# Varying a minibinder against the nucleotidase YjjG

We began with a 71-residue minibinder that laid its strands and one helix against a patch of helices and loops on its target, the pyrimidine 5'-nucleotidase YjjG from Actinomycetes.

Target sequence: MTREMTTAPSAAPAILIDIGGVLVPDHLTAAATEWSNRLGTSQHAFTSALFGGNDEQVLIGRISEAAWWNIVRDRLGISQDLIAEIRCDLASKETWDDALVTCLRRLRGSVKTAIVSNAWPQMRTRMANAGLLDIVDAIVLSCEVGCAKPDPRIYTAALHRIDADPADALFIDDTPGHVATARSLGMTGHVHTSTQHTLARIKDFLRPPD

Starting binder: MYKMTVLVLRDGKLYKKDKIITEEEYKEYVETFKEIAKEYPQTAFIEDVNGDVYNITRIDDKLIIVKLAKI

This is the structural model for those sequences.
């Protein structure tokens, strides 16, 4: 029996990471409290107006973000000036986790990296304005690929873009159901609870065997 | 200890990678596979006659199989 010289693919590790609730800590809970009080509505009614049905529309790119904000305006029964104020307020409260961003930048070149996010179309523009388009090898947004977590298709799209095998990948998200789908595809999963725990998990995952 | 095998079939070619997992990890994977199979019709949970466990997912032109077997 002749043994061929192995051409096995590189076992280069991969890190796939969420934006909302991970790279960008939750700011929507406080905003929903603030705006529902100002508008004289419940937090549930405000949140439902903002997000109800978005997963079949703006979240997967079927309508523009501007069109989605018009729907939200109409659901809340408010003026164009007031919905613009809400939109600007939410964007202004978006802050990025410096430690995680720094970690991702440092990994470039030695670790395959991707962002995998359920996001509306203006997310890419806001990342560009913040100088964050280069923190990973690929940015995979649901509105651009036409499917959203926990749909397995967005996970395989991300793996393809960074040329990574699922068995070599760590998937990080604050939503347990999103991590569950990653695990069902053979990835290692980490449910994000804090920056420190996630940084430790990344370090552990990247530690060489033995 | 358990062996987790990830098989990806695409374009008529099979890509295979193995890794060793603990019994605790195995239990978490099996629980996850059962939950996912209930929710997503493109995914199936299978236990074969030898007790090996499979999560089988069809995505477009790919088939992804995650097999768990005791070693």
């Amino acid at each position: 029996m002749t043994r061929e010289m192995t051409t096995a693919p590189s076992a280069a590790p991969a890190i796939l990471i969420d934006i909302g609730g991970v790279l960008v800590p939750d700011h929507l809970t406080a905003a929903a409290t603030e705006w529902s009080n100002r508008l004289g509505t419940s937090q549930h009614a405000f949140t439902s107006a903002l997000f109800g049905g978005n997963d079949e529309q703006v979240l997967i790119g079927r309508i523009s973000e501007a069109a989605w904000w018009n729907i939200v305006r109409d659901r809340l029964g408010i003026s164009q000036d007031l919905i613009a104020e809400i939109r600007c307020d939410l964007a202004s409260k978006e802050t990025w986790d410096d430690a995680l961003v720094t970690c991702l930048r440092r990994l470039r070149g030695s670790v395959k990296t991707a962002i995998v996010s359920n996001a509306w179309p203006q997310m890419r523009t806001r990342m560009a304005n913040a100088g964050l388009l280069d923190i990973v090898d690929a940015i995979v947004l649901s509105c651009e690929v036409g499917c959203a977590k926990p749909d397995p298709r967005i996970y395989t799209a991300a793996l393809h873009r960074i040329d990574a095998d699922p068995a070599d990948a760590l998937f990080i998200d604050d939503t347990p159901g999103h991590v569950a789908t990653a695990r069902s595809l053979g990835m290692t999963g980490h449910v994000h609870t804090s920056t420190q725990h996630t940084l430790a998990r990344i370090k552990d995952f990247l530690r060489p065997p033995d | 200890m358990y062996k987790m095998t990830v098989l990806v079939l695409r374009d008529g070619k099979l890509y295979k990678k193995d890794k060793i997992i603990t019994e605790e990890e195995y239990k978490e994977y099996v629980e996850t596979f059962k939950e996912i199979a209930k929710e997503y019709p493109q995914t199936a949970f299978i236990e074969d006659v030898n007790g090996d466990v499979y999560n089988i997912t069809r995505i477009d032109d790919k088939l992804i199989i995650v097999k768990l077997a005791k070693i």

From the binder's helix, Tyr29, Thr32, Phe33 and Ile36 met target Ala180, Thr181, Arg183 and Ser184. From its strands, Thr57, Ile64 and Val66 gathered around target Leu185, while Val6 and Val8 covered target Pro166, Ala167 and Gly186.

Every structure here was computed, and each change in binding is a model's assessment of the interface, not a measurement. Each mutant was built on and compared with the best design so far, the baseline.

## Tyr15Arg

The first swap put arginine in place of Tyr15, a residue on the binder's second strand with no steady hold on the target. Predicted binding was improved, and the mutant became the baseline. Arg15 formed a salt bridge with target Asp165, suggesting that a long, positive side chain suited this acidic loop.

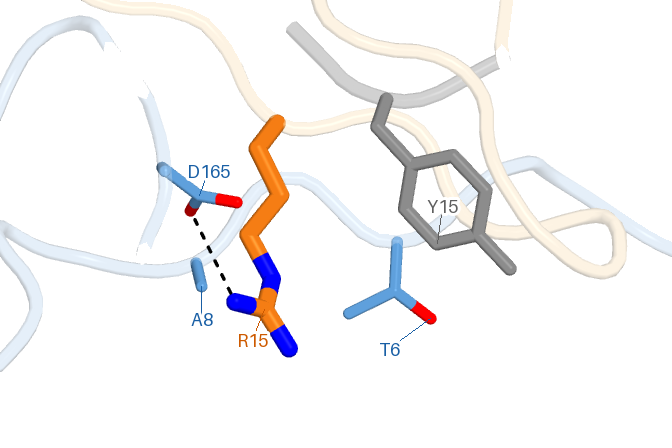
Binder swap Tyr15Arg, with the old side chain in gray, the new one in orange, and target Thr6, Ala8 and Asp165 in blue. In every panel, a dashed line is a polar contact in that particular model; a bond that most other predictions lack is treated as absent in the text.

## Asp11Lys

Binder Asp11, in a loop and without a lasting target contact, was changed to lysine. Predicted binding was essentially unchanged, so the baseline stood. The lysine found no partner either, which probably explains why reversing the charge mattered so little.

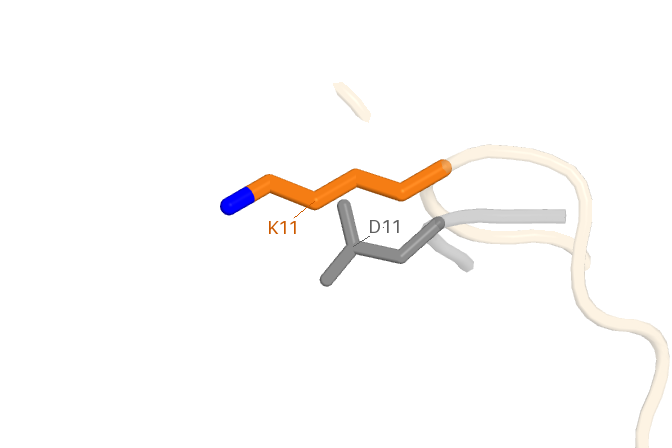
Binder swap Asp11Lys, with no target residue near enough to be drawn.

## Arg15Met

Back at binder position 15, methionine replaced the arginine that paired with target Asp165. The result was a predicted loss, and Arg15 stayed. Methionine still touched Asp165 but could not form a salt bridge. With arginine ahead of both tyrosine and methionine, charge appeared to be the useful property here.

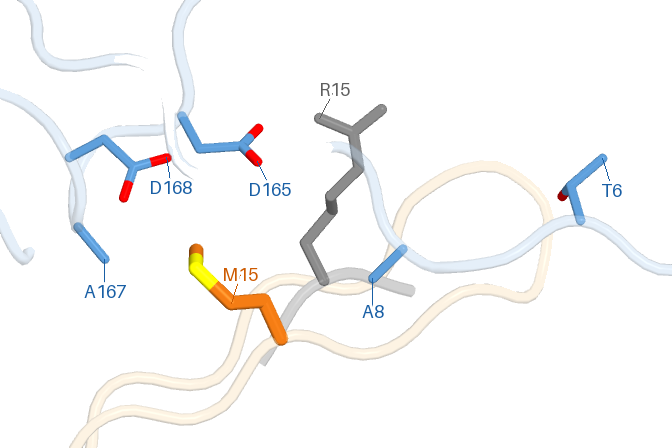
Binder swap Arg15Met beside target Asp165, Ala167 and Asp168.

## Asn55Gln

On the binder's fourth strand, Asn55 made a hydrogen bond to the backbone of target Ser184. Swapping it for glutamine was computed to be unfavorable, and asparagine was retained. Gln55 only grazed Ser184, and although binder Ile36 reached target Pro152, binder Met4, Lys19 and Ile64 each lost a contact. Glutamine carries the same amide one carbon farther out, plausibly too far for that bond.

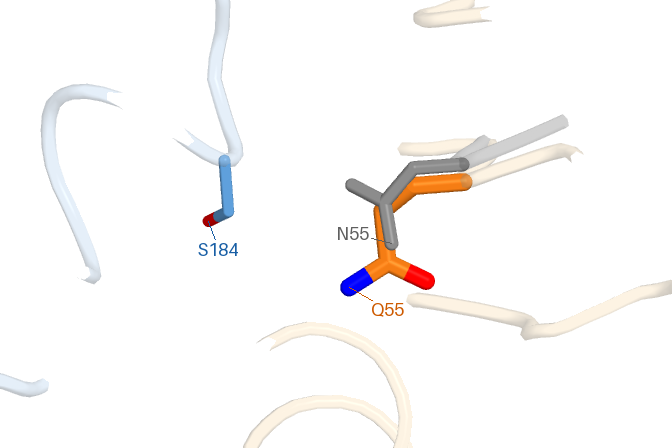
Binder swap Asn55Gln next to target Ser184.

## Leu14Phe

Leu14, on the binder's second strand, had no consistent target contact, and this mutant made it phenylalanine. The predicted effect was neutral, leaving the baseline in place. The ring did not engage the target either, so its extra bulk seemed to go unused.

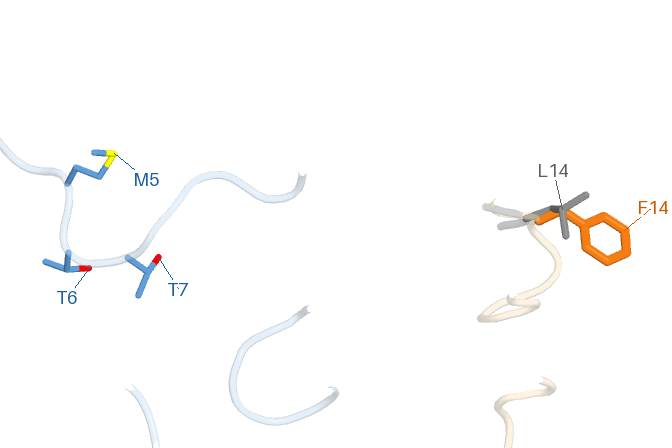
Binder swap Leu14Phe with target Met5, Thr6 and Thr7.

## Ile36Leu

In the binder's helix, Ile36 rested against target Thr181 and Ser184. Exchanging it for leucine brought a large predicted gain, and Leu36 joined Arg15 in the baseline.

Leucine kept Thr181 and traded Ser184 for Pro152. Elsewhere, binder Arg15 added a salt bridge to target Asp168, binder Tyr29 met target Ser184, and binder Gln42 met target Arg153. The contacts of binder Met4, Lys19 and Ile64 that had vanished with Asn55Gln vanished here too, so they were probably dispensable.

Leucine is the same size as isoleucine, but it branches farther from the backbone and generally suits helices better. That shape may have let the helix settle more comfortably on the target, though no single contact explained the size of the effect.

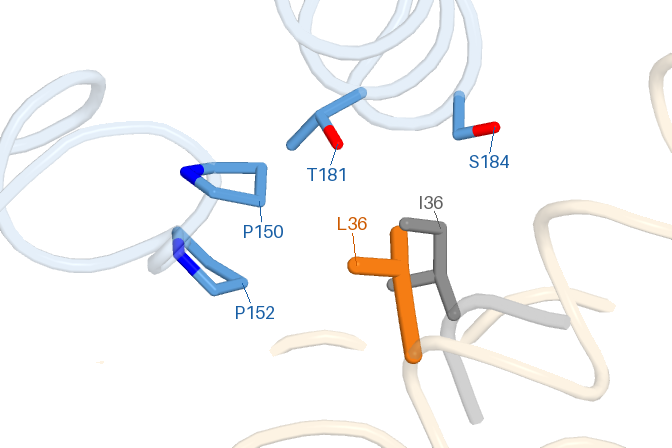
Binder swap Ile36Leu among target Pro150, Pro152, Thr181 and Ser184.

## Val6Phe

Phenylalanine was next tried in place of Val6, which lay on the binder's first strand against target Ala167 and Gly186. Predicted binding was sharply reduced, and the swap was dropped. The ring kept Gly186 but lost Ala167, while binder Ile64 and Val66 came away from target Pro166 and Leu185, respectively. It was likely too large for this space and pushed the neighboring surfaces apart.

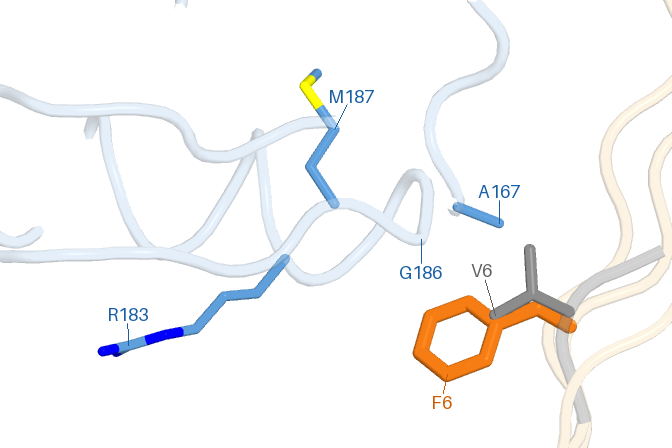
Binder swap Val6Phe with target Ala167, Arg183, Gly186 and Met187.

## Asp61Gly

Asp61, in a binder loop with no stable target partner, was cut back to glycine. There was no clear predicted gain or loss, and the baseline held. Glycine made no steady contact either, suggesting that the aspartate had contributed little.

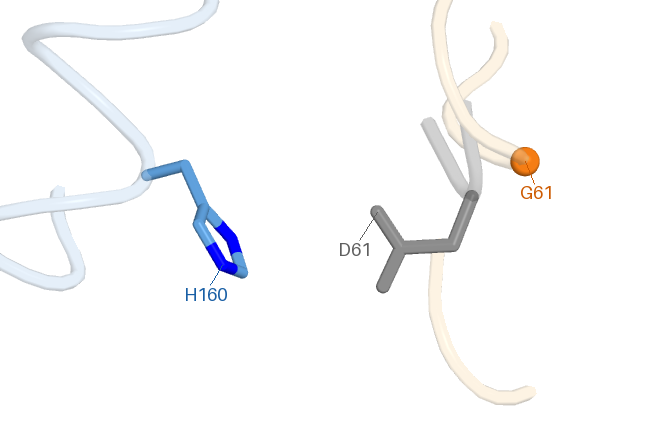
Binder swap Asp61Gly near target His160.

## Ile59Met

Ile59, on the binder's fourth strand, leaned on Pro152, Arg153 and Thr156 of a target helix. With methionine there, predicted binding stayed about level, so isoleucine remained. Met59 kept Thr156 and reached His160 while giving up the other two, and binder Asp61 gained a hydrogen bond to that histidine. One set of contacts had apparently been traded for another of similar worth.

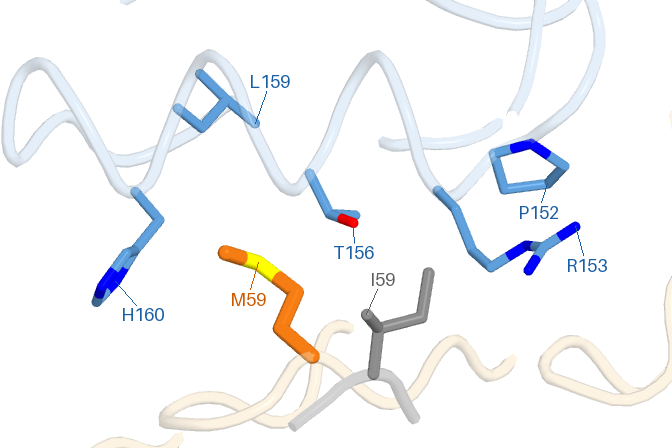
Binder swap Ile59Met along target Pro152, Arg153, Thr156, Leu159 and His160.

## Lys62Tyr

On the binder's fifth strand, Lys62 only brushed target Leu159 and Ala164. The predicted effect of swapping it for tyrosine was positive, and Tyr62 was carried forward with Arg15 and Leu36. It lay against target Leu159 and His160 and formed hydrogen bonds to the backbone of His160 and Ala164. A broad ring with a polar tip probably fitted this end of the target helix better than a flexible lysine. Among other shifts, binder Arg15 gained a hydrogen bond to the backbone of target Pro9.

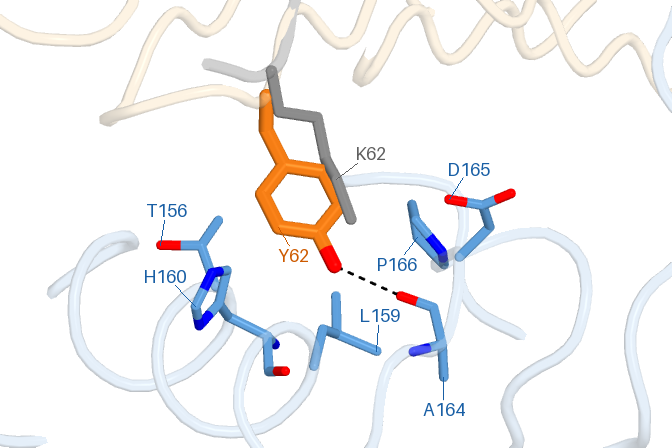
Binder swap Lys62Tyr with target residues including Leu159, His160 and Ala164.

## Ile64Asn

Farther along that strand, asparagine replaced binder Ile64, which touched target Pro166 and Leu185. The swap was computed to be roughly neutral and was not kept. Asn64 lost Pro166 but stayed against Leu185 and hydrogen-bonded to its backbone. Binder Arg10 and Lys17 gained contacts while Ile59 and Tyr62 lost some, so new polar interactions may have offset the poorer packing.

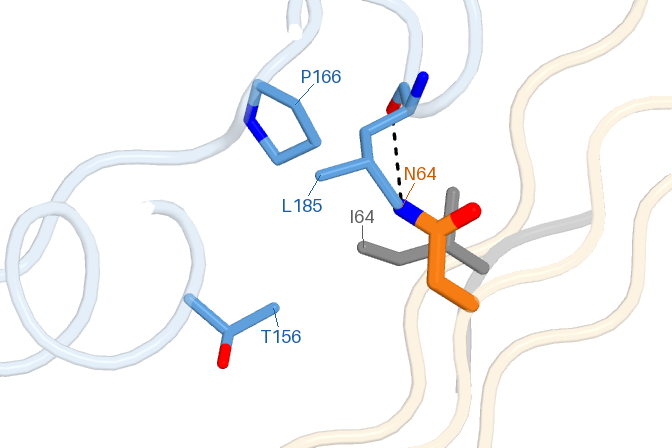
Binder swap Ile64Asn beside target Thr156, Pro166 and Leu185.

## Arg10Ile

Arg10, on the binder's first strand, formed a salt bridge with target Asp163. Changing it to isoleucine reduced predicted binding, and the baseline kept its arginine. Ile10 had no steady contact with the target. As at position 15, the likely cost was removing a positive partner for the target's acidic loop.

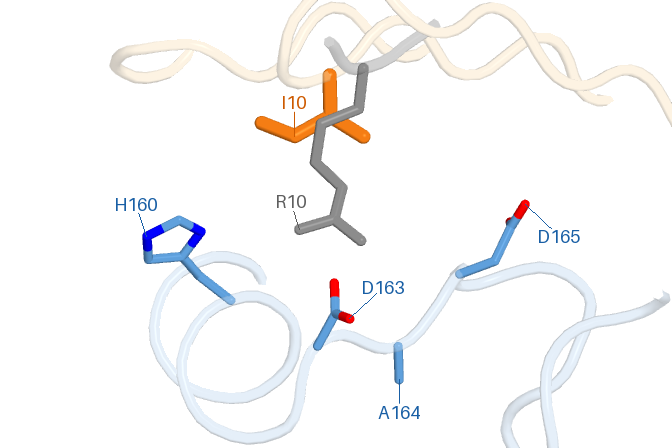
Binder swap Arg10Ile with target His160, Asp163, Ala164 and Asp165.

## Tyr29Leu

In the binder's helix, Tyr29 lay across target Arg183 and Ser184. Leucine in its place left predicted binding much the same and was not adopted. It held on to Arg183 alone, while binder Val66 regained a contact with target Leu185. The aromatic ring therefore seemed optional.

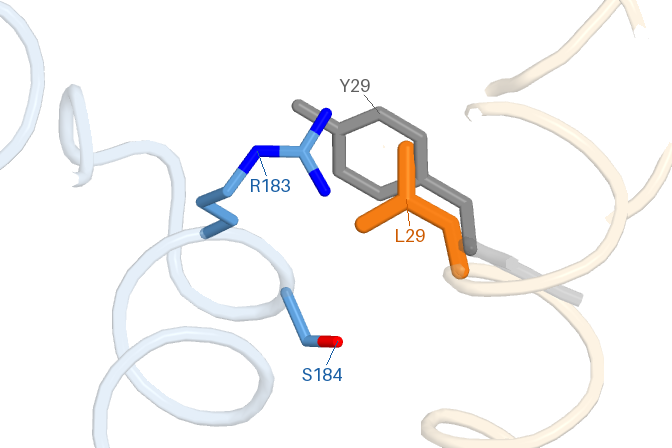
Binder swap Tyr29Leu next to target Arg183 and Ser184.

## Leu14Phe on a later baseline

Binder Leu14 still lacked a steady target contact when phenylalanine was tried again, now alongside Leu36 and Tyr62. The predicted effect was negligible, and leucine stayed. This time Phe14 touched target Thr7, and its backbone hydrogen-bonded to that of target Ala8. Both lie near the start of the target chain, which may be too flexible to offer much support.

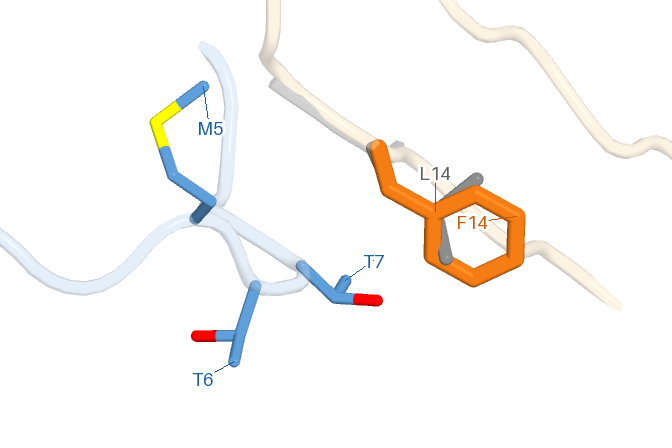
Binder swap Leu14Phe on the later baseline, with target Met5, Thr6 and Thr7.

## Asp61Tyr

Binder Asp61, by now in glancing contact with target His160, was swapped for tyrosine. Predicted binding hardly moved, and the baseline was retained. The ring settled against His160, while binder Arg15 lost its bond to target Pro9. Since neither glycine nor tyrosine fared differently from aspartate, this loop position looked tolerant.

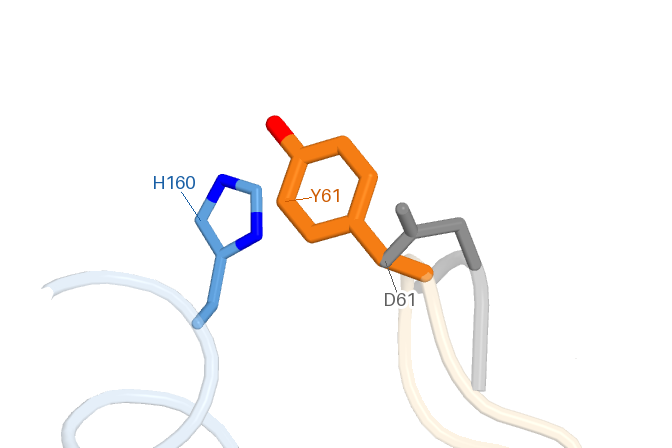
Binder swap Asp61Tyr beside target His160.

## Tyr15Arg + Ile36Leu + Lys62Tyr

The best design overall carried Tyr15Arg + Ile36Leu + Lys62Tyr. It showed a large predicted gain over the start, and its interface was modelled with confidence.

Final binder: MYKMTVLVLRDGKLRKKDKIITEEEYKEYVETFKELAKEYPQTAFIEDVNGDVYNITRIDDYLIIVKLAKI

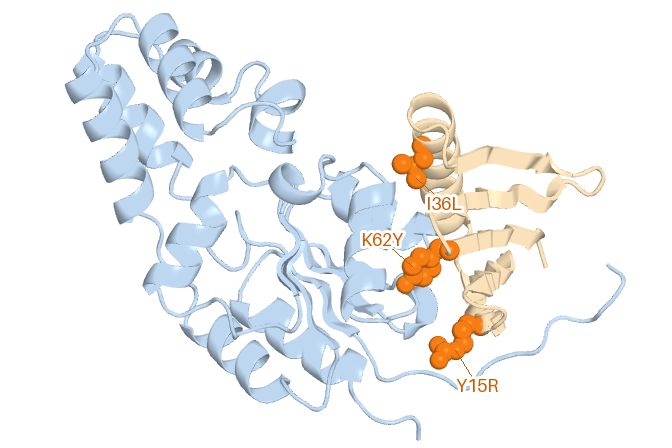
The whole final complex, with the target in pale blue, the binder in pale orange, and the side chains from Tyr15Arg + Ile36Leu + Lys62Tyr as orange spheres.

So what did this target want from a binder? The predictions favored long, positive side chains facing its aspartates, with binder Arg10 at target Asp163 and binder Arg15 at target Asp165 and Asp168. They strongly preferred leucine to isoleucine at binder position 36, against target Thr181, and they preferred tyrosine to lysine at position 62, where it could both pack and hydrogen-bond around target His160. Two positions favored the smaller side chain: binder Val6 over target Gly186, and binder Asn55 at the backbone of target Ser184.

Binder positions 11, 14, 29, 59, 61 and 64 tolerated the swaps tried, and new contacts there brought no clear predicted benefit. What the predictions argued against was a bulky ring at position 6, a longer amide at 55, and a nonpolar replacement for the arginine at 10 or 15.